# Side chain by side chain: a nanobody against a TusA family protein

The starting design was a 120-residue nanobody that laid its three CDR loops against a largely helical face of a bacterial sulfurtransferase of the TusA family. Every structure here is a model, and every gain, loss or tie is a computed estimate rather than a measurement.

Target sequence: MTGKTAFDREVDCYGLWCPMPIVKASEEMTRMEAGSVLKIISTDSAAEEDFRAWSRKTGNAFLECTRDGELLEIYIRKGA

Starting nanobody: QVKLQQSGGGLVQPGGSLRLSCAASESVEDFLFEGWYRQAPGNQRELVATISESGTPSYADSVKGRFTISRDNAKNTVYLQMNNLEPGDTAVYYCNLIGPALPGGLRWYWGQGTQVTVSS

Predicted starting complex, target first:
């Protein structure tokens, strides 16, 4: 792997706020195979907590969140 | 299925206040988001306020400082306190719960709607 977490699809949630980052990620997940990784780009400061809760309640795996100022890069593996 | 029963609403003069309630028929512990949307005649339904699983509220710019969303988990009820109401707030208000659907999906639940009318 390179220096960044590998992913299969990316969804851009720049500037969106609750609940829209989760809604968009959920839509993209319908097009993904189980075990694939979704990267989410978000500027909502609450997004990490929201995606951790979403992953826990939906059977997905929260892999990583990296932060650079306002920008969050969140990685989630789709469950079976 | 979860059923949402809304109450509150009605006719109020500008500057007045109303509190909307939305009671879920089942426990709301596993929901991801609760929120309020509104739809005025001739417009699309718009997001007004949401509260996350962790309890963090968010608001549309048009209602910030006047509306407060809150949740009482013991009563499975979500509230919208609307203060300093303006004629532009006139709409049908809908409560909404978003819950998980496995794997990785979402399930949407909507209340029946309640009319709020602000007129001088």

Numbering runs sequentially along each chain, without an antibody scheme. In CDR1, F33 nestled against target C18, P19, I22 and D50, while L32 leaned on target W54 and K57. Framework L47 and CDR2's S58 covered target W17, and CDR2's E53 formed salt bridges with target R56 and K57. From CDR3, L106 lay across target I22, V23 and S26.

Each variant added a few swaps to the current lead, the best design up to that point. All swaps were in the binder.

## 1. E34A, L102Y, G104P and W108F

Given E34A, L102Y, G104P and W108F, the binder was predicted to bind about as well as before. In CDR3, proline 104 lost glycine's backbone hydrogen bonds to target S26 and T58, and tyrosine 102 only grazed target K57 where leucine had rested on target T58. F108 still met target V23, and position 34 had no steady contact either way. The lost bonds did not explain the tie. The starting design remained the current lead.

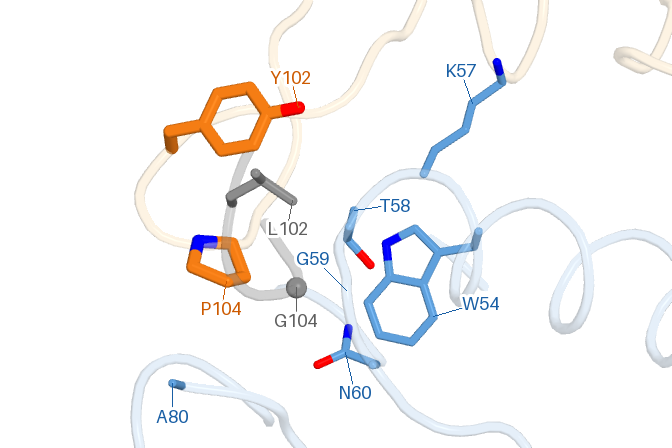
G104P and L102Y near target K57, T58 and A80, with old side chains gray, new ones orange and target residues blue. Dashes in these pictures mark polar contacts in a single prediction; the text counts only contacts that most of the models share.

## 2. F31I and F33M

For F31I with F33M, both in CDR1, the computed call was weaker binding. The complex could no longer be modelled with confidence. F31 had bonded to target K57 through its backbone, whereas F33 had used its ring against target C18, P19 and I22. A flexible methionine may have been a poor substitute for that flat surface. Neither swap was kept.

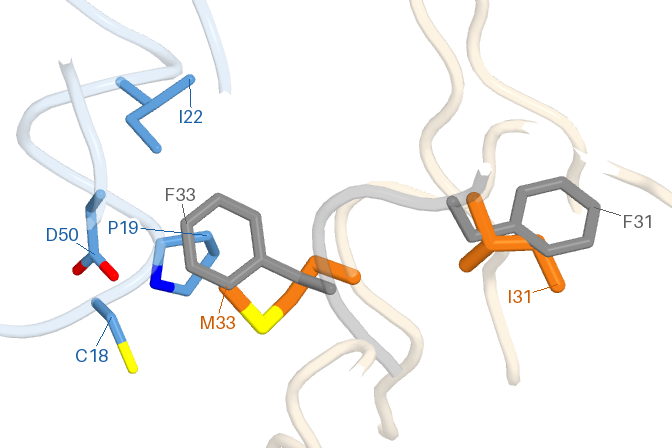
F33M and F31I, with target C18, P19, I22 and D50.

## 3. F33Y and G105M

With F33Y and G105M introduced, predicted affinity fell, and the binder's placement became uncertain. Tyrosine adds only a hydroxyl, but the site beside target P19 and I22 may have had no room for it. Equally, methionine could have crowded CDR3 where glycine had skimmed target S26, W54 and T58. The current lead stood.

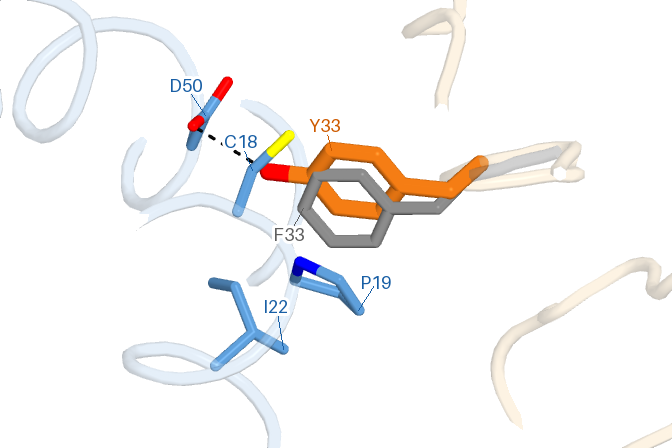
F33Y beside target C18, P19, I22 and D50.

## 4. L32I and F33W

A look at L32I with F33W showed impaired binding in the prediction, with no reliable arrangement of the chains. Isoleucine branches closer to the backbone than the leucine that had touched target W54 and K57, and tryptophan is bulkier than phenylalanine. Both stayed hydrophobic, which suggested that shape mattered too. The pair was dropped.

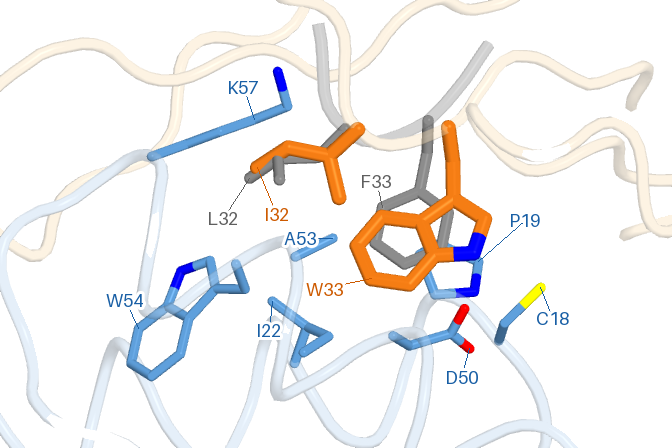
L32I and F33W among target P19, I22, W54 and K57.

## 5. E29D and Y59G

E29D with Y59G went down as neutral for predicted affinity. CDR1 position 29 reached target K57 through its backbone, a bond that aspartate preserved. CDR2 position 59 only brushed target W17, with or without a ring. Neither side chain seemed to contribute much, and the current lead was unchanged.

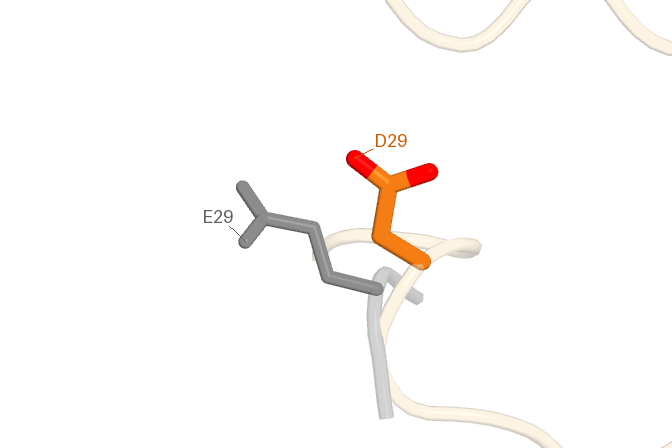
E29D, with no target residue near enough to be drawn.

## 6. D30E, L32V, P100K and G105E

Given D30E, L32V, P100K and G105E, the binder was expected to bind far worse. No trustworthy complex emerged. Valine shortened the side chain that had reached target W54, lysine put a positive charge where proline had met target K57 and T58, and glutamate replaced a glycine close to the target's helices. D30 had been marginal. The blame could not be divided, and all were discarded.

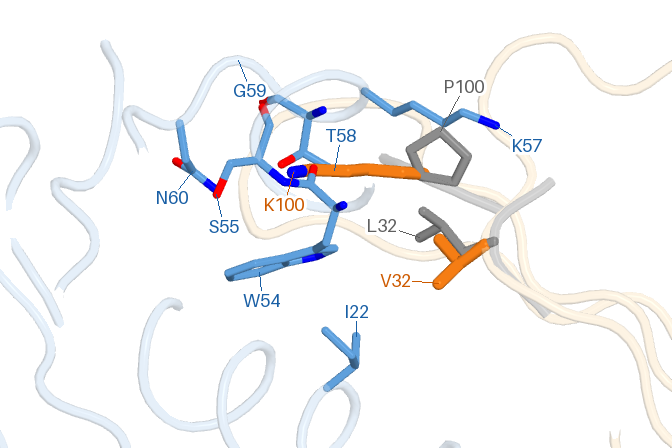
L32V and P100K near target W54, K57 and T58, with the variant laid onto the earlier design's pose.

## 7. S52R and P103G

For S52R with P103G, the computed call was stronger binding. In CDR2, serine had hardly reached target D50. Arginine formed a salt bridge with it and also lay against target C18. In CDR3, glycine gave up proline's contact with target A80, and the backbone bonds from binder E29 and G104 to target K57 and S26 disappeared. The new charge pair was the likeliest source of the gain, though it was not tested alone. This variant became the current lead.

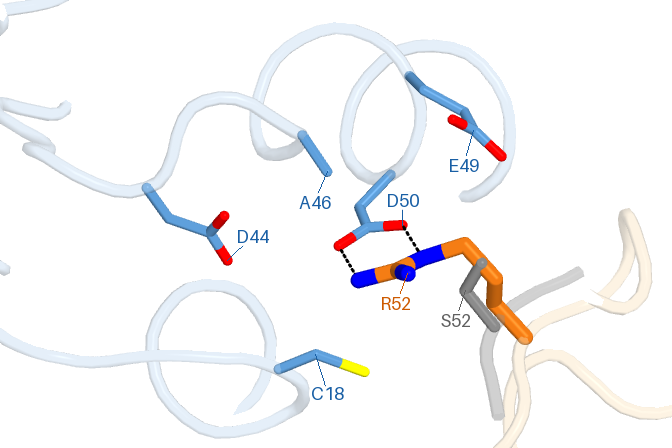
S52R with target C18, D44, E49 and D50.

## 8. G99L and L102A

With G99L and L102A introduced, predicted affinity rose. Neither CDR3 position held a steady target contact before or after. Elsewhere, binder D30 gained a salt bridge to target K57 and binder G104 recovered its bond to target S26, while binder T50 lost its bond to target C18 and binder E53 its bridge to target R56. The effect was presumably indirect, perhaps through the loop's shape. Both swaps joined the current lead.

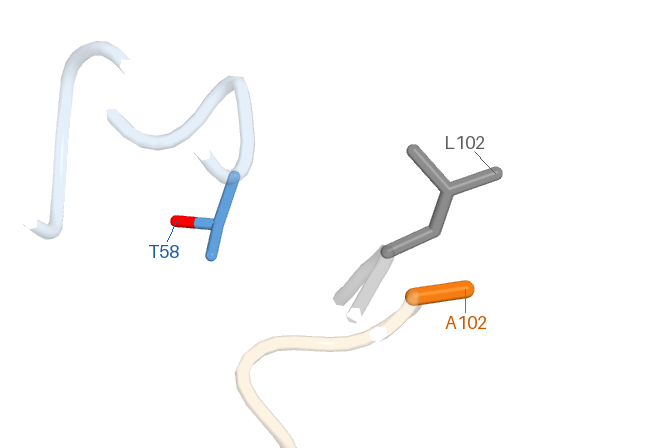
L102A near target T58.

## 9. L99G and A101G

L99G with A101G proved to impair modelled binding. Position 99 still had no steady contact, and position 101 lost its faint touch on target T58. The bridge from binder D30 to target K57 vanished, although other contacts appeared. Glycine lets a backbone adopt many conformations, so the swaps may have loosened CDR3. The current lead kept its leucine and alanine.

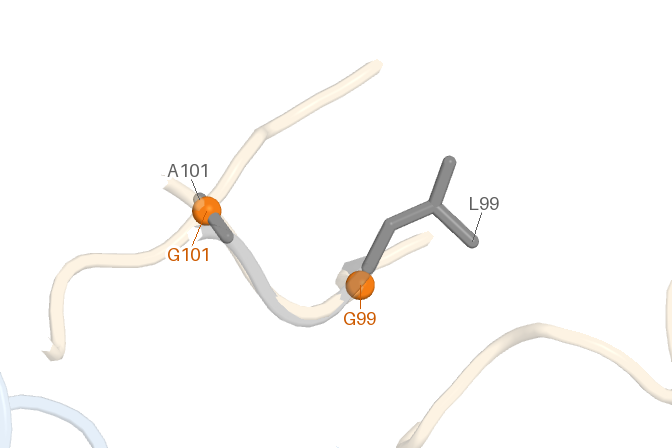
A101G and L99G, with no target residue within drawing distance.

## 10. S58I and L106P

S58I with L106P registered as strongly reducing predicted affinity, and the model lost any dependable docking position. Proline removed the leucine that had spanned target I22, V23 and S26, and also constrained the CDR3 backbone. Isoleucine added bulk where CDR2's small serine had met target W17. Either could have done harm, and neither was retained.

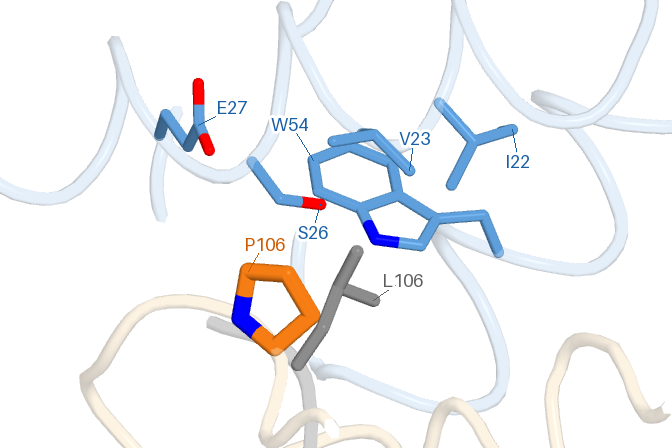
L106P against target I22, V23, S26 and W54.

## 11. S54G and S58K

Given S54G and S58K in CDR2, the binder was expected to bind less well. Glycine lost serine's hydrogen bond to target E49. Lysine stayed on target W17, reached target C18 and made a salt bridge with target D44. That bridge evidently did not cover the costs, perhaps because exposed charges are already well satisfied by water. Both serines stayed.

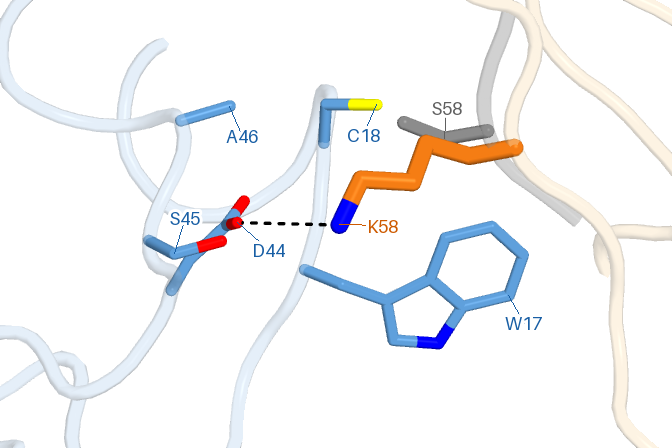
S58K with target W17, C18 and D44.

## 12. F31V and G104P

For F31V with G104P, the computed call was no real difference. CDR1 position 31 only grazed target K57 with either residue. This time proline 104 kept the backbone bond to target S26 and added contacts with target M29, T30 and K78, while binder R52 gained a bridge to target D44. The richer interface brought no clear benefit, for reasons the contacts did not reveal. The current lead held.

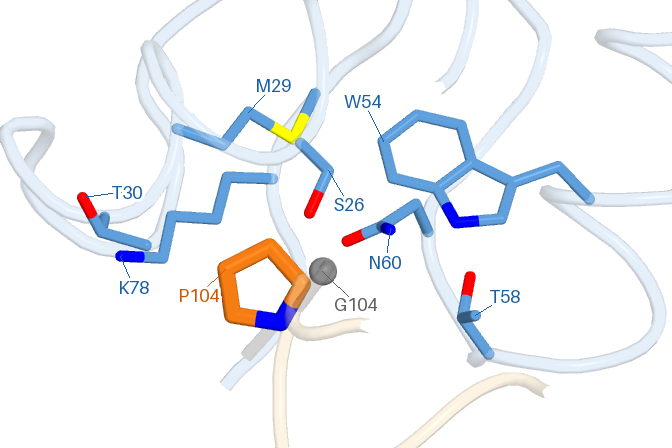
G104P near target S26, M29, T30 and K78.

## 13. L32K and P100H

With L32K and P100H introduced, predicted affinity fell sharply. Lysine 32 abandoned leucine's contacts with target W54 and K57, and histidine 100 rested on target T58 in place of K57. Binder D30 lost its salt bridge, and binder L106 slipped off target I22. New contacts from binder F31 did not compensate. Trading a hydrophobic contact for a positive charge near the target's lysine was a plausible cause. The variant was set aside.

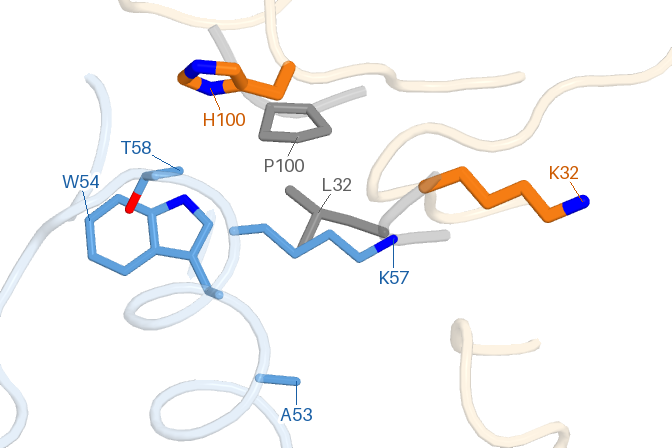
P100H and L32K beside target A53, W54, K57 and T58.

## 14. G103N and W108L

A look at G103N with W108L showed improved binding in the prediction. Glycine 103 had scarcely met the target, but asparagine hydrogen-bonded to the backbone of target T30 and to target K78, on a strand. Binder L106 gained a backbone bond to target S26. Leucine 108 relinquished tryptophan's contact with target V23, and binder S54 lost its bond to target E49. The amide, able to both donate and accept hydrogen bonds, probably outweighed those losses. This became the current lead.

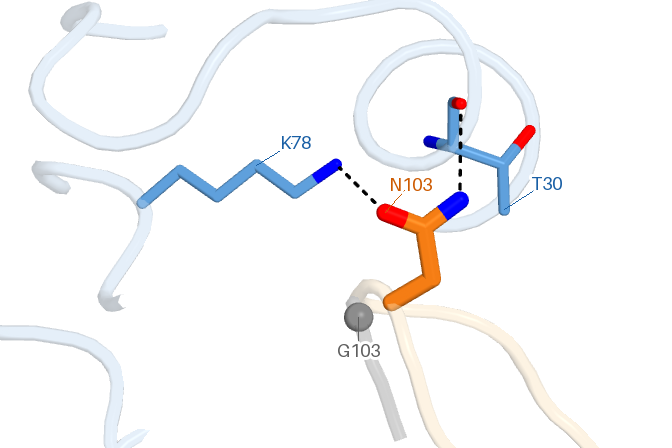
G103N with target T30 and K78.

## 15. N103Y and G105K

N103Y with G105K went down as reducing predicted affinity. Tyrosine exchanged the hydrogen bonds to target T30 and K78 for a contact with target A80. Lysine 105 found no firm partner, and binder L106 lost its backbone bond to target S26. The result fitted a need for a compact amide at this edge, and the current lead was retained.

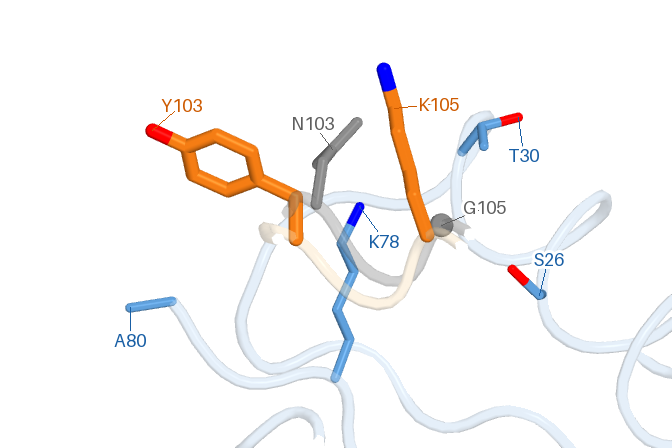
N103Y and G105K near target S26, T30, K78 and A80.

## 16. T50F, E53Q, T56R and P100T

Given T50F, E53Q, T56R and P100T, the binder was predicted to bind better. In CDR2, phenylalanine 50 gave up a hydrogen bond to the backbone of target C18 but still covered target C18 and P19. Arginine 56 lay on target A46 and formed a salt bridge with target E49, which threonine had only approached. Glutamine 53 replaced a salt bridge to target K57 with a hydrogen bond. In CDR3, threonine 100 touched target T58 as well as K57.

A more positive CDR2 plausibly suited the target's acidic patch, but no swap could be credited alone. All were carried into the current lead.

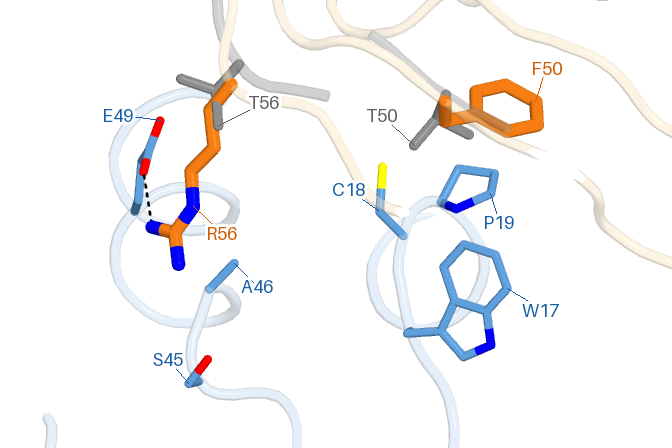
T50F and T56R with target C18, P19, A46 and E49.

## 17. N103T and L106N

For N103T with L106N, the computed call was much weaker binding. Threonine 103 lost the bonds to target T30 and K78. Asparagine 106 hydrogen-bonded to target S26 and the backbone of target V23, but surrendered leucine's hydrophobic contact with target I22 and V23. Binder D30 also lost its salt bridge. New polar bonds seemed a poor return for uncovering a greasy patch, and the swaps were dropped.

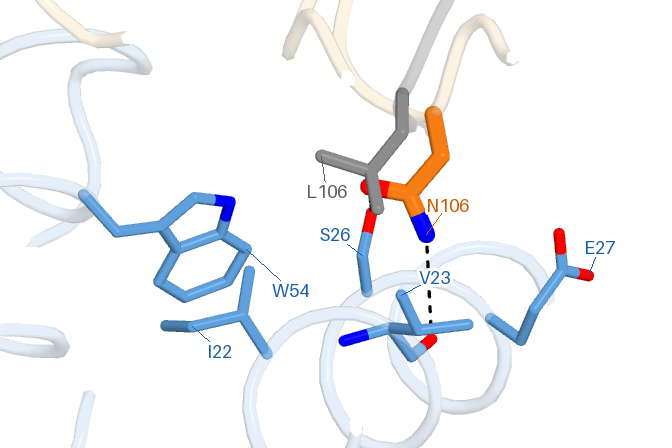
L106N facing target I22, V23 and S26.

## 18. N103H and L106I

With N103H and L106I introduced, predicted affinity declined. Histidine only brushed target K78 and A80, making none of asparagine's bonds. Isoleucine held target V23 and S26 but missed I22, and the backbone bonds from binder positions 104 and 106 to target S26 were lost. Even chemically similar residues apparently lacked the right geometry. The current lead stayed.

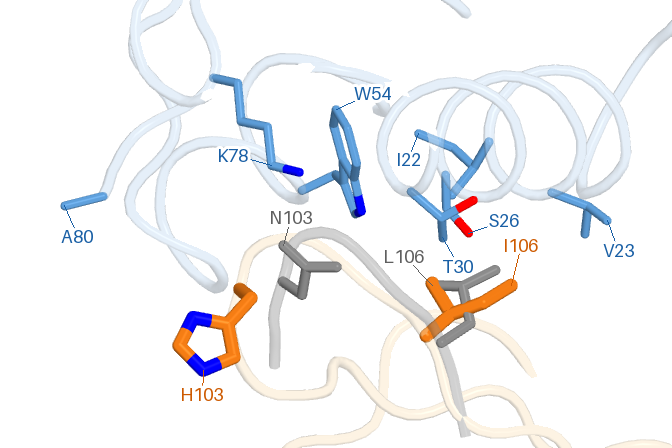
N103H and L106I among target I22, V23, S26, T30 and K78.

## 19. F33K and Y59I

F33K with Y59I proved to impair modelled binding severely, leaving no credible placement for the binder. Lysine put a charge where the ring had covered target C18, P19 and I22, and nearby target D50 evidently did not rescue it. Position 59 had only grazed target W17 and had tolerated glycine earlier, so suspicion fell mainly on F33K. Neither swap was kept.

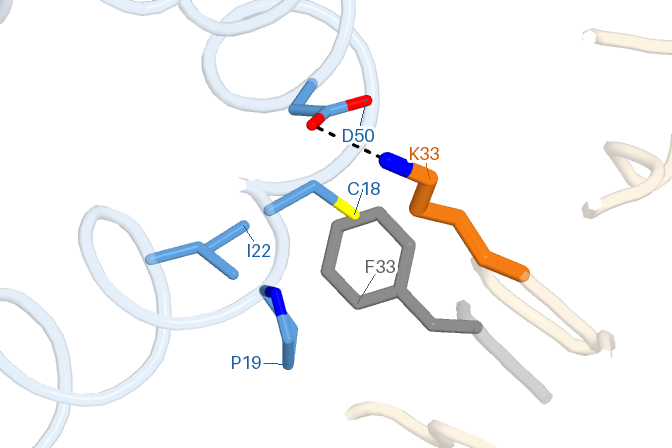
F33K with target C18, P19, I22 and D50.

## The resulting design and what the target favors

The best design overall was variant 16, which had a confidently modelled interface and was predicted to bind far better than the start. It carried T50F, S52R, E53Q, T56R, G99L, P100T, L102A, P103N (by way of glycine) and W108L.

Final nanobody: QVKLQQSGGGLVQPGGSLRLSCAASESVEDFLFEGWYRQAPGNQRELVAFIRQSGRPSYADSVKGRFTISRDNAKNTVYLQMNNLEPGDTAVYYCNLILTAANGGLRLYWGQGTQVTVSS

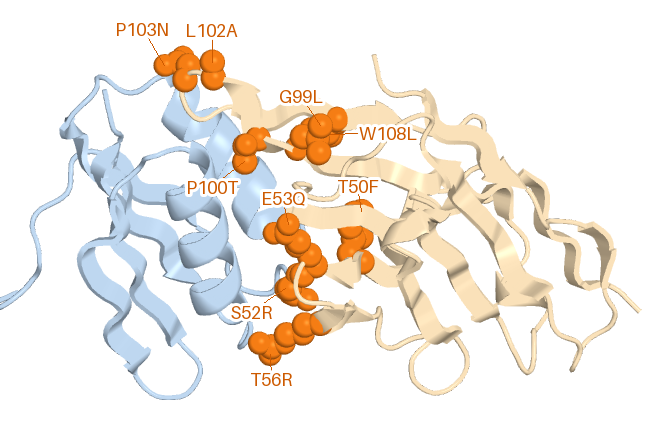
The whole final complex, with the target pale blue, the binder pale orange and side chains that differ from the start as orange spheres.

Because swaps always came in groups, the lessons for single positions were inferences. The predictions favored three hydrophobic anchors in the binder: F33 against target C18, P19 and I22, L32 against target W54, and L106 across target I22 and V23. Every variant that altered one fared worse, even with a close chemical relative. Binder L47, F50 and I98 completed the cover over target P19.

Around that core, the predictions favored well-placed polar side chains. Binder arginines 52 and 56 paired with target D50 and E49, binder D30 and Q53 met target K57, and binder N103 linked target T30 and K78. Leucine at 99 appeared to help indirectly, while positions 29, 31, 59 and 104 tolerated some change.

The predictions counted against charged or polar residues at the anchors, and against replacing N103 with tyrosine, threonine or histidine. They also favored keeping binder S58 and G105 small and avoiding extra glycines at 99 and 101. An added salt bridge or hydrogen bond was no guarantee of a gain, and the designs that advanced all left the three anchors intact.